Interviewer: The site centres on a phenylalanine in one of the target's strands. The target is a YbjN domain-containing protein from Bifidobacteriaceae: MDGADTRSESTMGGSPALNEKLPAGLPTSLARLARMLGQRGVPVFIDAEGESVLATLLEGEVLYTLTAGLDSISFRSLWSRGFSSARYRDAVNVCNEWNSVAAWTKAYASEPSAEEDRAVRVFSVGQIMWDEREDVFGARLDDSLNTIQVFYAWLGEQYPDPIRIPSGPYGKRG

The starting design is a 66-residue minibinder: RKIYFYIDKDPNEISEEELLGIFKSFIKLLKNYLEDPESEEEKKFIKAAIKAAEEYLEEFRKEKNQ

Predicted structure:
């Protein structure tokens, strides 16, 4: 039992921690957030100093960042793809369409870069108020996860071939 | 700065292949986002997460190669 491959990962030196336990010493609210995300099957990176959690959703199509505050958690999500600068108004329009029917997350598009051809990124943001009752807070967390996944899945259906956010097309400008 | 990875799965139920896939997916996505970060704070977090994920992958490679 104790010897069965328990040391395939080093928990002391920065190797991956396989885990039914979160790292010791995390602030209580951050540990709670990470645990609840884990219970929902979401693998996370945890930045204890920044009191933040970083996750990917939709098989790497969405970056999801949550920052624990005193009374609330702020979350921000980003689509892995974007729009060309020429389609900025399309990106804004689709975000506005979502905002007109969605309860609480706000979607928005970044302004085009002055350098042209820089992709227009799409974000969705919101806040989750803490609650001591875990079923209440968990429902809020579930709502955020569901809403984000619905938004980006819907966005991908509207734009099945958006541009990738690449490293190559951006030139430098002084 | 310490970056921790957490997944709520029994260690015996997650395969090395699945775990490596998770880390590779994180690295690919985070590197893509690093090309156009929203802020300096986000850039720092993303860089630290990439470094942590790459260190985890390197440890897996060492164990395979002996």
């Amino acid at each position: 039992m104790d010897g069965a491959d328990t040391r395939s990962e080093s928990t002391m030196g920065g190797s991956p921690a396989l885990n039914e336990k979160l790292p010791a010493g995390l602030p209580t609210s951050l540990a709670r957030l990470a645990r609840m995300l884990g219970q929902r099957g979401v693998p996370v990176f945890i930045d204890a100093e920044g009191e933040s959690v970083l996750a990917t959703l939709l098989e790497g199509e969405v970056l999801y960042t949550l920052t624990a505050g005193l009374d609330s958690i702020s979350f921000r999500s980003l689509w892995s793809r974007g729009f060309s600068s020429a389609r900025y108004r399309d990106a804004v329009n689709v975000c506005n369409e979502w905002n007109s029917v969605a309860a609480w997350t706000k979607a928005y598009a970044s302004e085009p870069s002055a350098e042209e051809d820089r992709a227009v990124r799409v974000f969705s943001v919101g806040q989750i108020m803490w609650d001591e009752r875990e079923d209440v807070f968990g429902a809020r967390l579930d709502d955020s996860l569901n809403t984000i996944q619905v938004f980006y899945a819907w966005l991908g259906e509207q734009y099945p071939d958006p541009i990738r956010i690449p490293s190559g097309p951006y030139g430098k400008r002084g | 700065r310490k970056i921790y990875f957490y997944i709520d799965k029994d260690p015996n139920e997650i395969s090395e292949e699945e775990l490596l896939g998770i880390f590779k997916s994180f690295i690919k996505l985070l590197k893509n986002y690093l090309e156009d970060p929203e802020s300096e704070e986000e850039k720092k977090f993303i860089k630290a997460a990439i470094k942590a994920a790459e260190e985890y992958l390197e440890e897996f490679r060492k164990e395979k190669n002996q």

How do they meet?

Designer: A short binder strand pairs with the target's Val44 and Ile46, while two binder helices gather around that phenylalanine, Phe45. Every structure here, and every gain, loss or tie, is calculated rather than measured.

Interviewer: Take the binder substitutions F26R and Y56T.

Designer: They give a predicted loss. In the first helix, Arg26 hydrogen-bonds to target Thr56 but loses Phe26's contacts with target Pro43 and Ala55. In the second, Thr56 misses target Phe45, which Tyr56 touches. Losing either ring could be responsible.

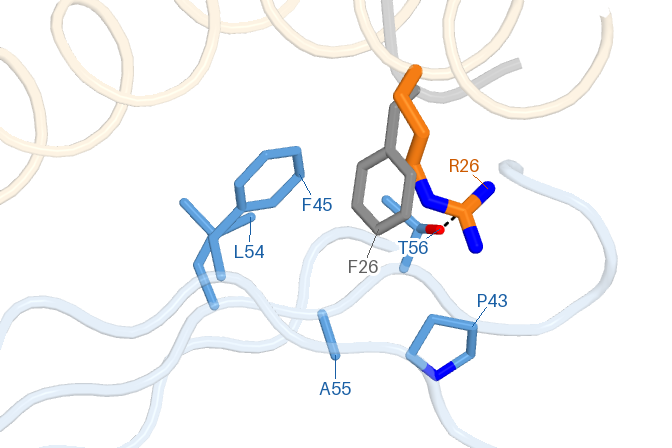
F26R near target Pro43, Phe45 and Thr56, with the old side chain gray, the new one orange and target residues blue. Only one of the repeated predictions is pictured each time, with dashes for its possible hydrogen bonds; the text counts only contacts that most of the models share.

Interviewer: And K2Y with Y6G?

Designer: Computed binding goes down sharply, with no reliable pose. Binder Lys2 only grazes the target, whereas Tyr6 lies against target Leu22, Ala34 and Val44. I suspect glycine, which removes that ring and tends to loosen strands.

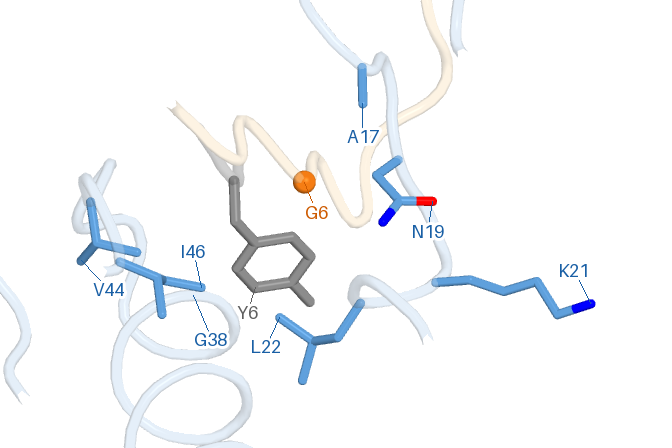
Y6G, laid onto the earlier pose, near target Leu22 and Val44.

Interviewer: What about Y33R, in the first helix?

Designer: Predicted affinity is about the same. Arginine keeps tyrosine's contacts with target Leu63 and Leu78 and adds Phe123, perhaps offsetting repulsion from target Arg76.

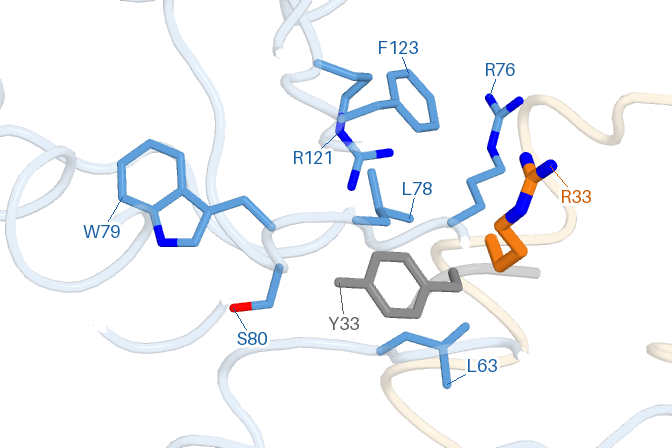
Y33R among target Leu63, Arg76, Leu78 and Phe123.

Interviewer: I3Y, just before the binder's strand?

Designer: It is predicted to be harmful. Tyrosine still touches target Phe45 and Asp47, but binder Phe23 and Ala53 lose Phe45. The larger side chain may crowd its neighbours away.

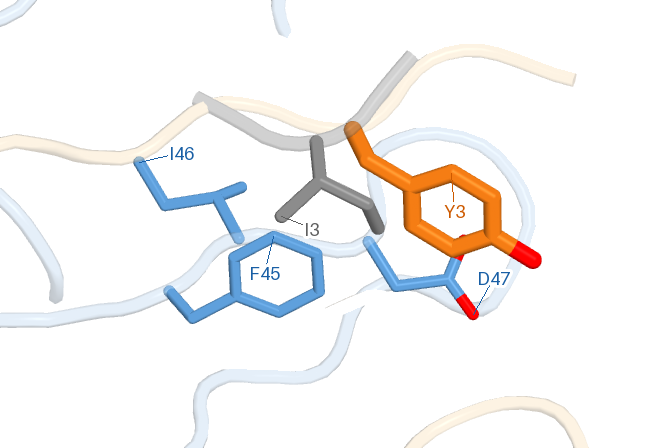
I3Y beside target Phe45 and Asp47.

Interviewer: F5Q, within the strand?

Designer: That is a large predicted loss, and the pose becomes uncertain. Binder Phe5 covers target Pro43, Val44 and Phe45, a nonpolar patch that presumably suits glutamine's amide poorly.

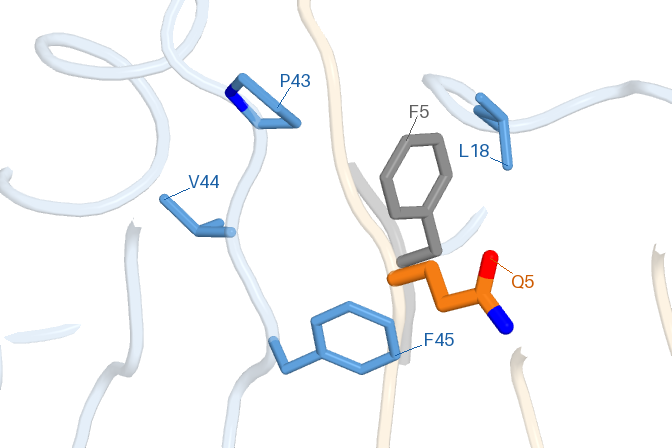
F5Q near target Pro43, Val44 and Phe45.

Interviewer: Y4K together with Y56K?

Designer: The mutant comes out behind in the prediction. Binder Lys4 preserves the contact with target Pro23 and the backbone bond to Ile46. Binder Lys56 trades packing on target Ser15 and Phe45 for a salt bridge to Glu20, possibly a poor exchange, though either substitution could matter.

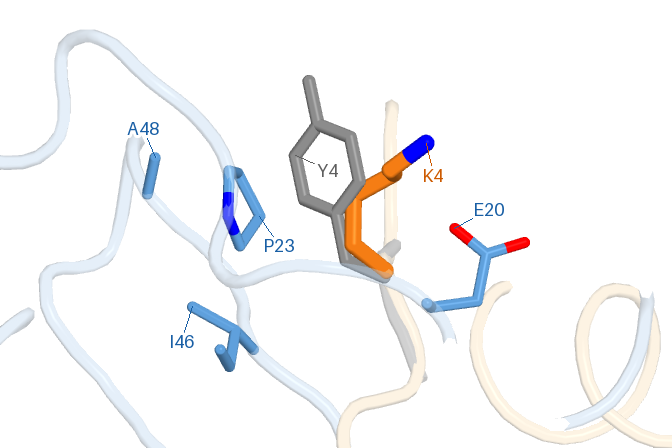
Y4K near target Pro23 and Ile46.

Interviewer: L29A, in the first helix?

Designer: A predicted gain, making this the running best. Alanine keeps target Gly60 and Leu63 but releases Thr56 and Ser80. Binder Asn32 now reaches target Ser80, and binder Lys28 pairs with target Glu61, so the benefit may come from neighbours resettling.

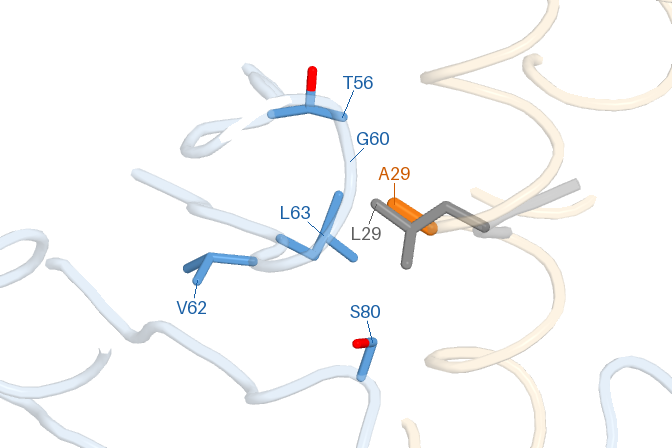
L29A near target Thr56, Gly60, Leu63 and Ser80.

Interviewer: With Ala29 carried forward, what does D8N do?

Designer: It is predicted to be harmless. Both loop residues rest against target Gly38, so the charge seems dispensable. Asp8 stays.

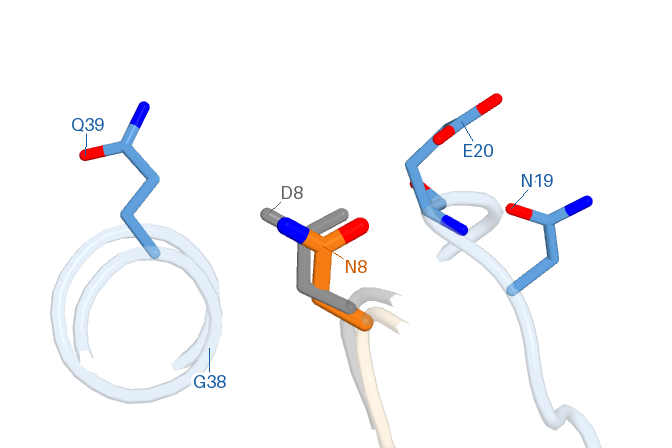
D8N beside target Gly38.

Interviewer: S25N with A53S, one in each helix?

Designer: Computed binding goes up, and both join the running best. Binder Asn25 settles against target Glu59 and Gly60, which serine only brushes. Binder Ser53, like alanine, hardly reaches target Phase45's ring. This mutant cannot separate their effects.

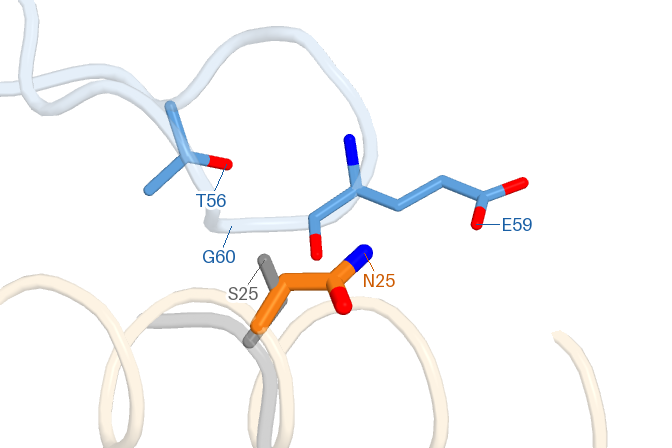
S25N near target Glu59 and Gly60.

Interviewer: E55V, in the second helix?

Designer: Predicted affinity holds level. Neither side chain makes lasting contact with the target, which probably explains it.

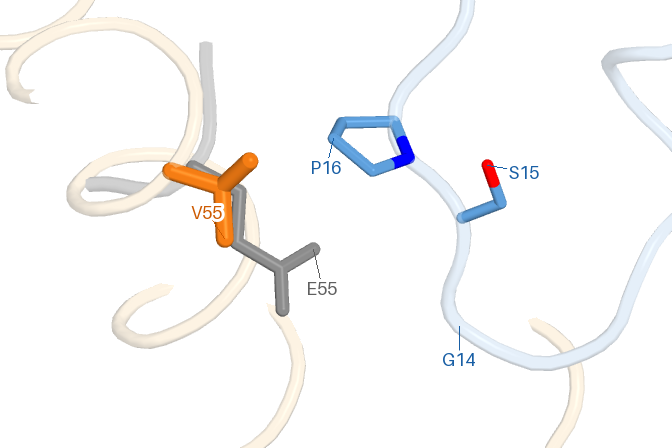
E55V with target Gly14, Ser15 and Pro16.

Interviewer: I3L with Y6N?

Designer: Predicted affinity is much lower. Binder Leu3 keeps target Phe45 but loses Asp47. Binder Asn6 retains the strand pairing and hydrogen-bonds to target Ala34's backbone, yet tyrosine's packing disappears. As with glycine, the missing ring is a suspect, though neither substitution appears alone.

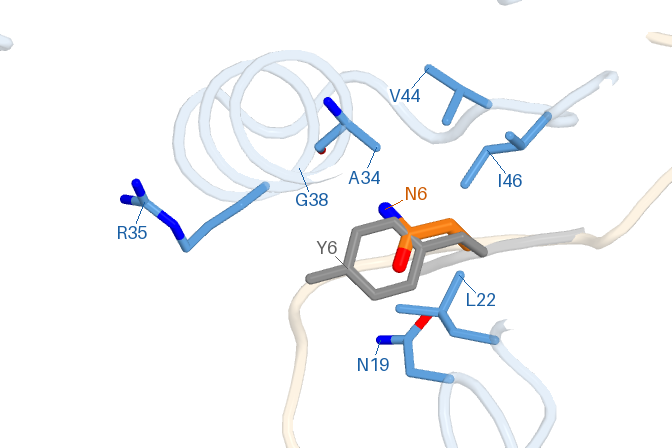
Y6N near target Leu22, Ala34 and Val44.

Interviewer: Y33W and E55M?

Designer: They tie with the running best in the prediction. Binder Trp33 keeps target Leu63 and Leu78, exchanging Phe123 for Arg76, while Met55 stays clear of the target. Position 33 seems to accept varied large side chains.

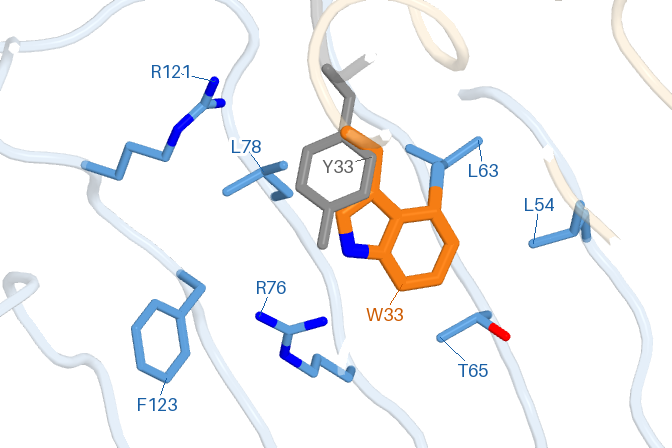
Y33W among target Leu63, Arg76, Leu78 and Phe123.

Interviewer: What if D8N accompanies the reversal N25S?

Designer: Computed binding barely moves. Binder Asn8 still touches target Gly38, while Ser25 eases away from target Glu59 and Gly60. That weakens the case for Asn25 and points tentatively to Ser53 for the earlier gain, although its contacts don't show why.

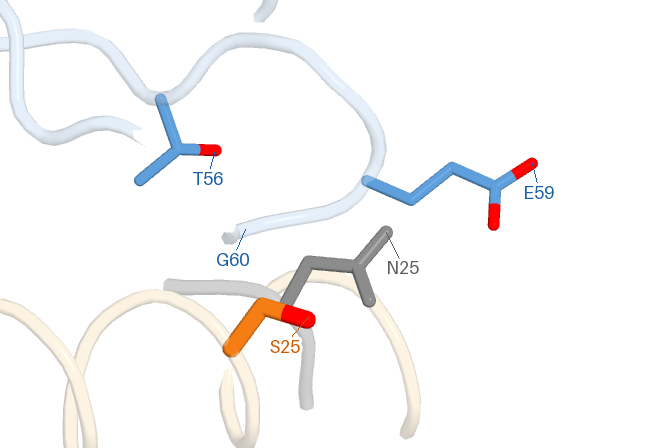
N25S near target Glu59 and Gly60.

Interviewer: F23W with E38P?

Designer: This pair is predicted to be harmful. Binder Trp23 loses phenylalanine's contact with target Phe45. In the loop between the helices, Pro38 touches target Arg76 but cannot form glutamate's salt bridge. Either could account for it.

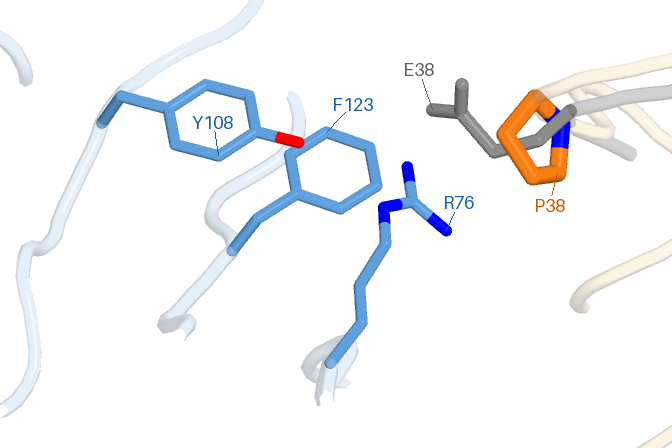
E38P beside target Arg76.

Interviewer: A49S and S53E, both in the second helix?

Designer: Computed binding goes down, and the pose shifts. Binder Ser49 retreats from target Phe45 while Glu53 moves against it. Replacing a methyl contact with a charged neighbour plausibly suits that ring badly.

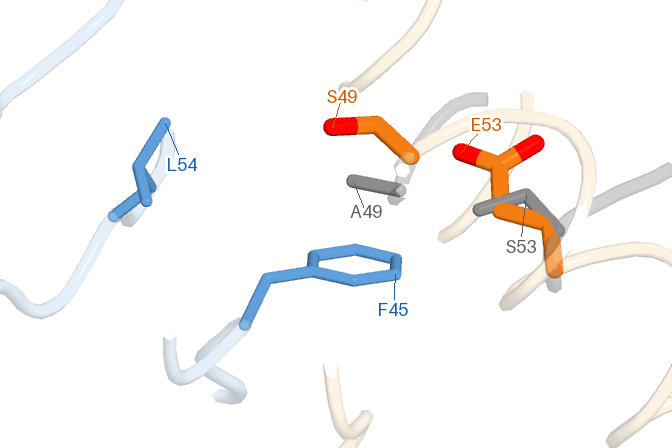
A49S and S53E near target Phe45 and Leu54.

Interviewer: I22L with A49V?

Designer: The mutant comes out far behind in the prediction. Binder Leu22 still touches target Pro43, and Val49 still touches target Phe45, but binder Phe26 loses target Pro43 and Val44. Altered shapes may disturb a tight fit, though the contacts hardly explain so large a drop.

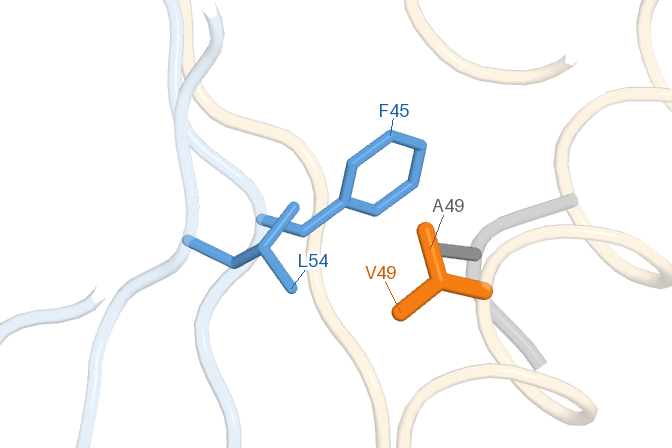
A49V near target Phe45 and Leu54.

Interviewer: L19W and E59G?

Designer: There is no real predicted change. Binder Trp19 meets target Leu18 as leucine does, and binder position 59 has no persistent contact either way. Binder Phe23 loses target Phe45 here too, so that contact may be dispensable.

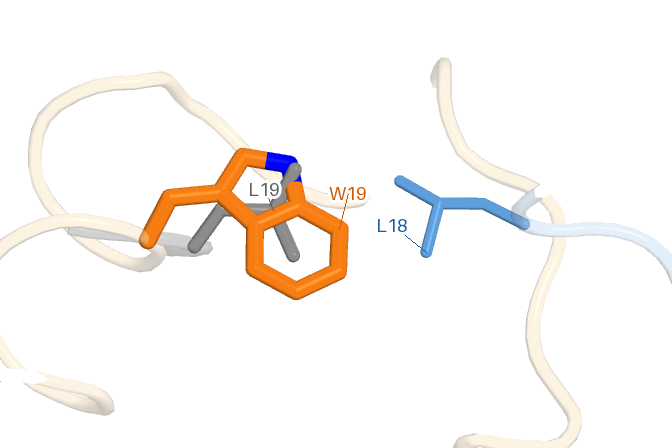
L19W beside target Leu18.

Interviewer: A29L with N32I?

Designer: Predicted affinity is higher, and both are kept. Binder Leu29 spreads from target Leu63 onto Thr56, Gly60, Val62 and Ser80. Binder Ile32 gives up asparagine's hydrogen bonds but packs against target Leu78, Ser80 and Arg121. Since alanine beats leucine alongside Asn32, the preference at 29 may depend on its neighbours.

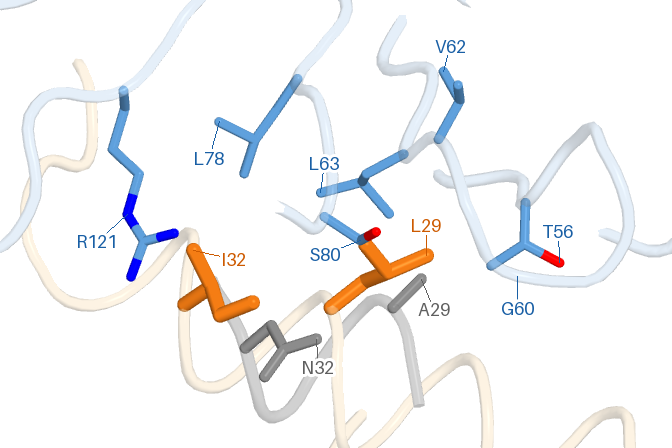
A29L and N32I near target Leu63, Leu78, Ser80 and Arg121.

Interviewer: Which design is best overall?

Designer: That mutant, far ahead of the start in the prediction and with a confidently modelled interface. It carries S25N, N32I and A53S, with Leu29 restored: RKIYFYIDKDPNEISEEELLGIFKNFIKLLKIYLEDPESEEEKKFIKAAIKASEEYLEEFRKEKNQ

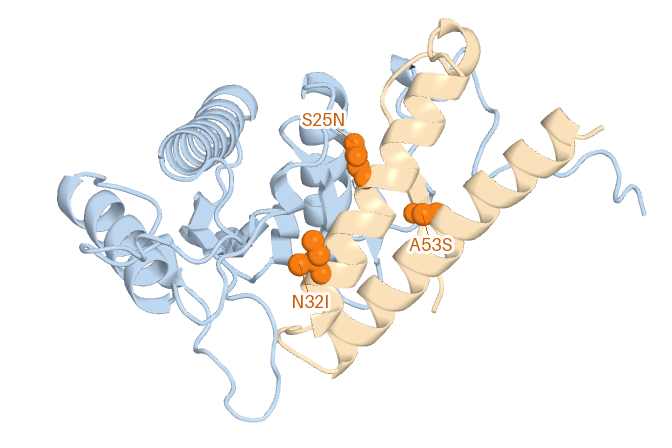
The final complex, target pale blue and binder pale orange, with side chains that differ from the start as orange spheres.

Interviewer: So what does this target want from a binder?

Designer: The predictions favor a paired strand carrying Phe5 and Tyr6, and close nonpolar packing around target Pro43 and Phe45 from binder Ile3, Ile22, Phe26 and Ala49. They favor Leu29 with Ile32, plus a large side chain at 33, over target Leu63 and Leu78. Binder Glu38 is worth keeping opposite target Arg76, while binder positions 8, 19, 55 and 59 look tolerant.

They disfavor extra bulk at binder position 3 and a polar replacement for Phe5. On evidence from paired substitutions, they also warn against removing the rings at binder positions 6, 26 and 56, or putting charge or added bulk beside the target's Phe45.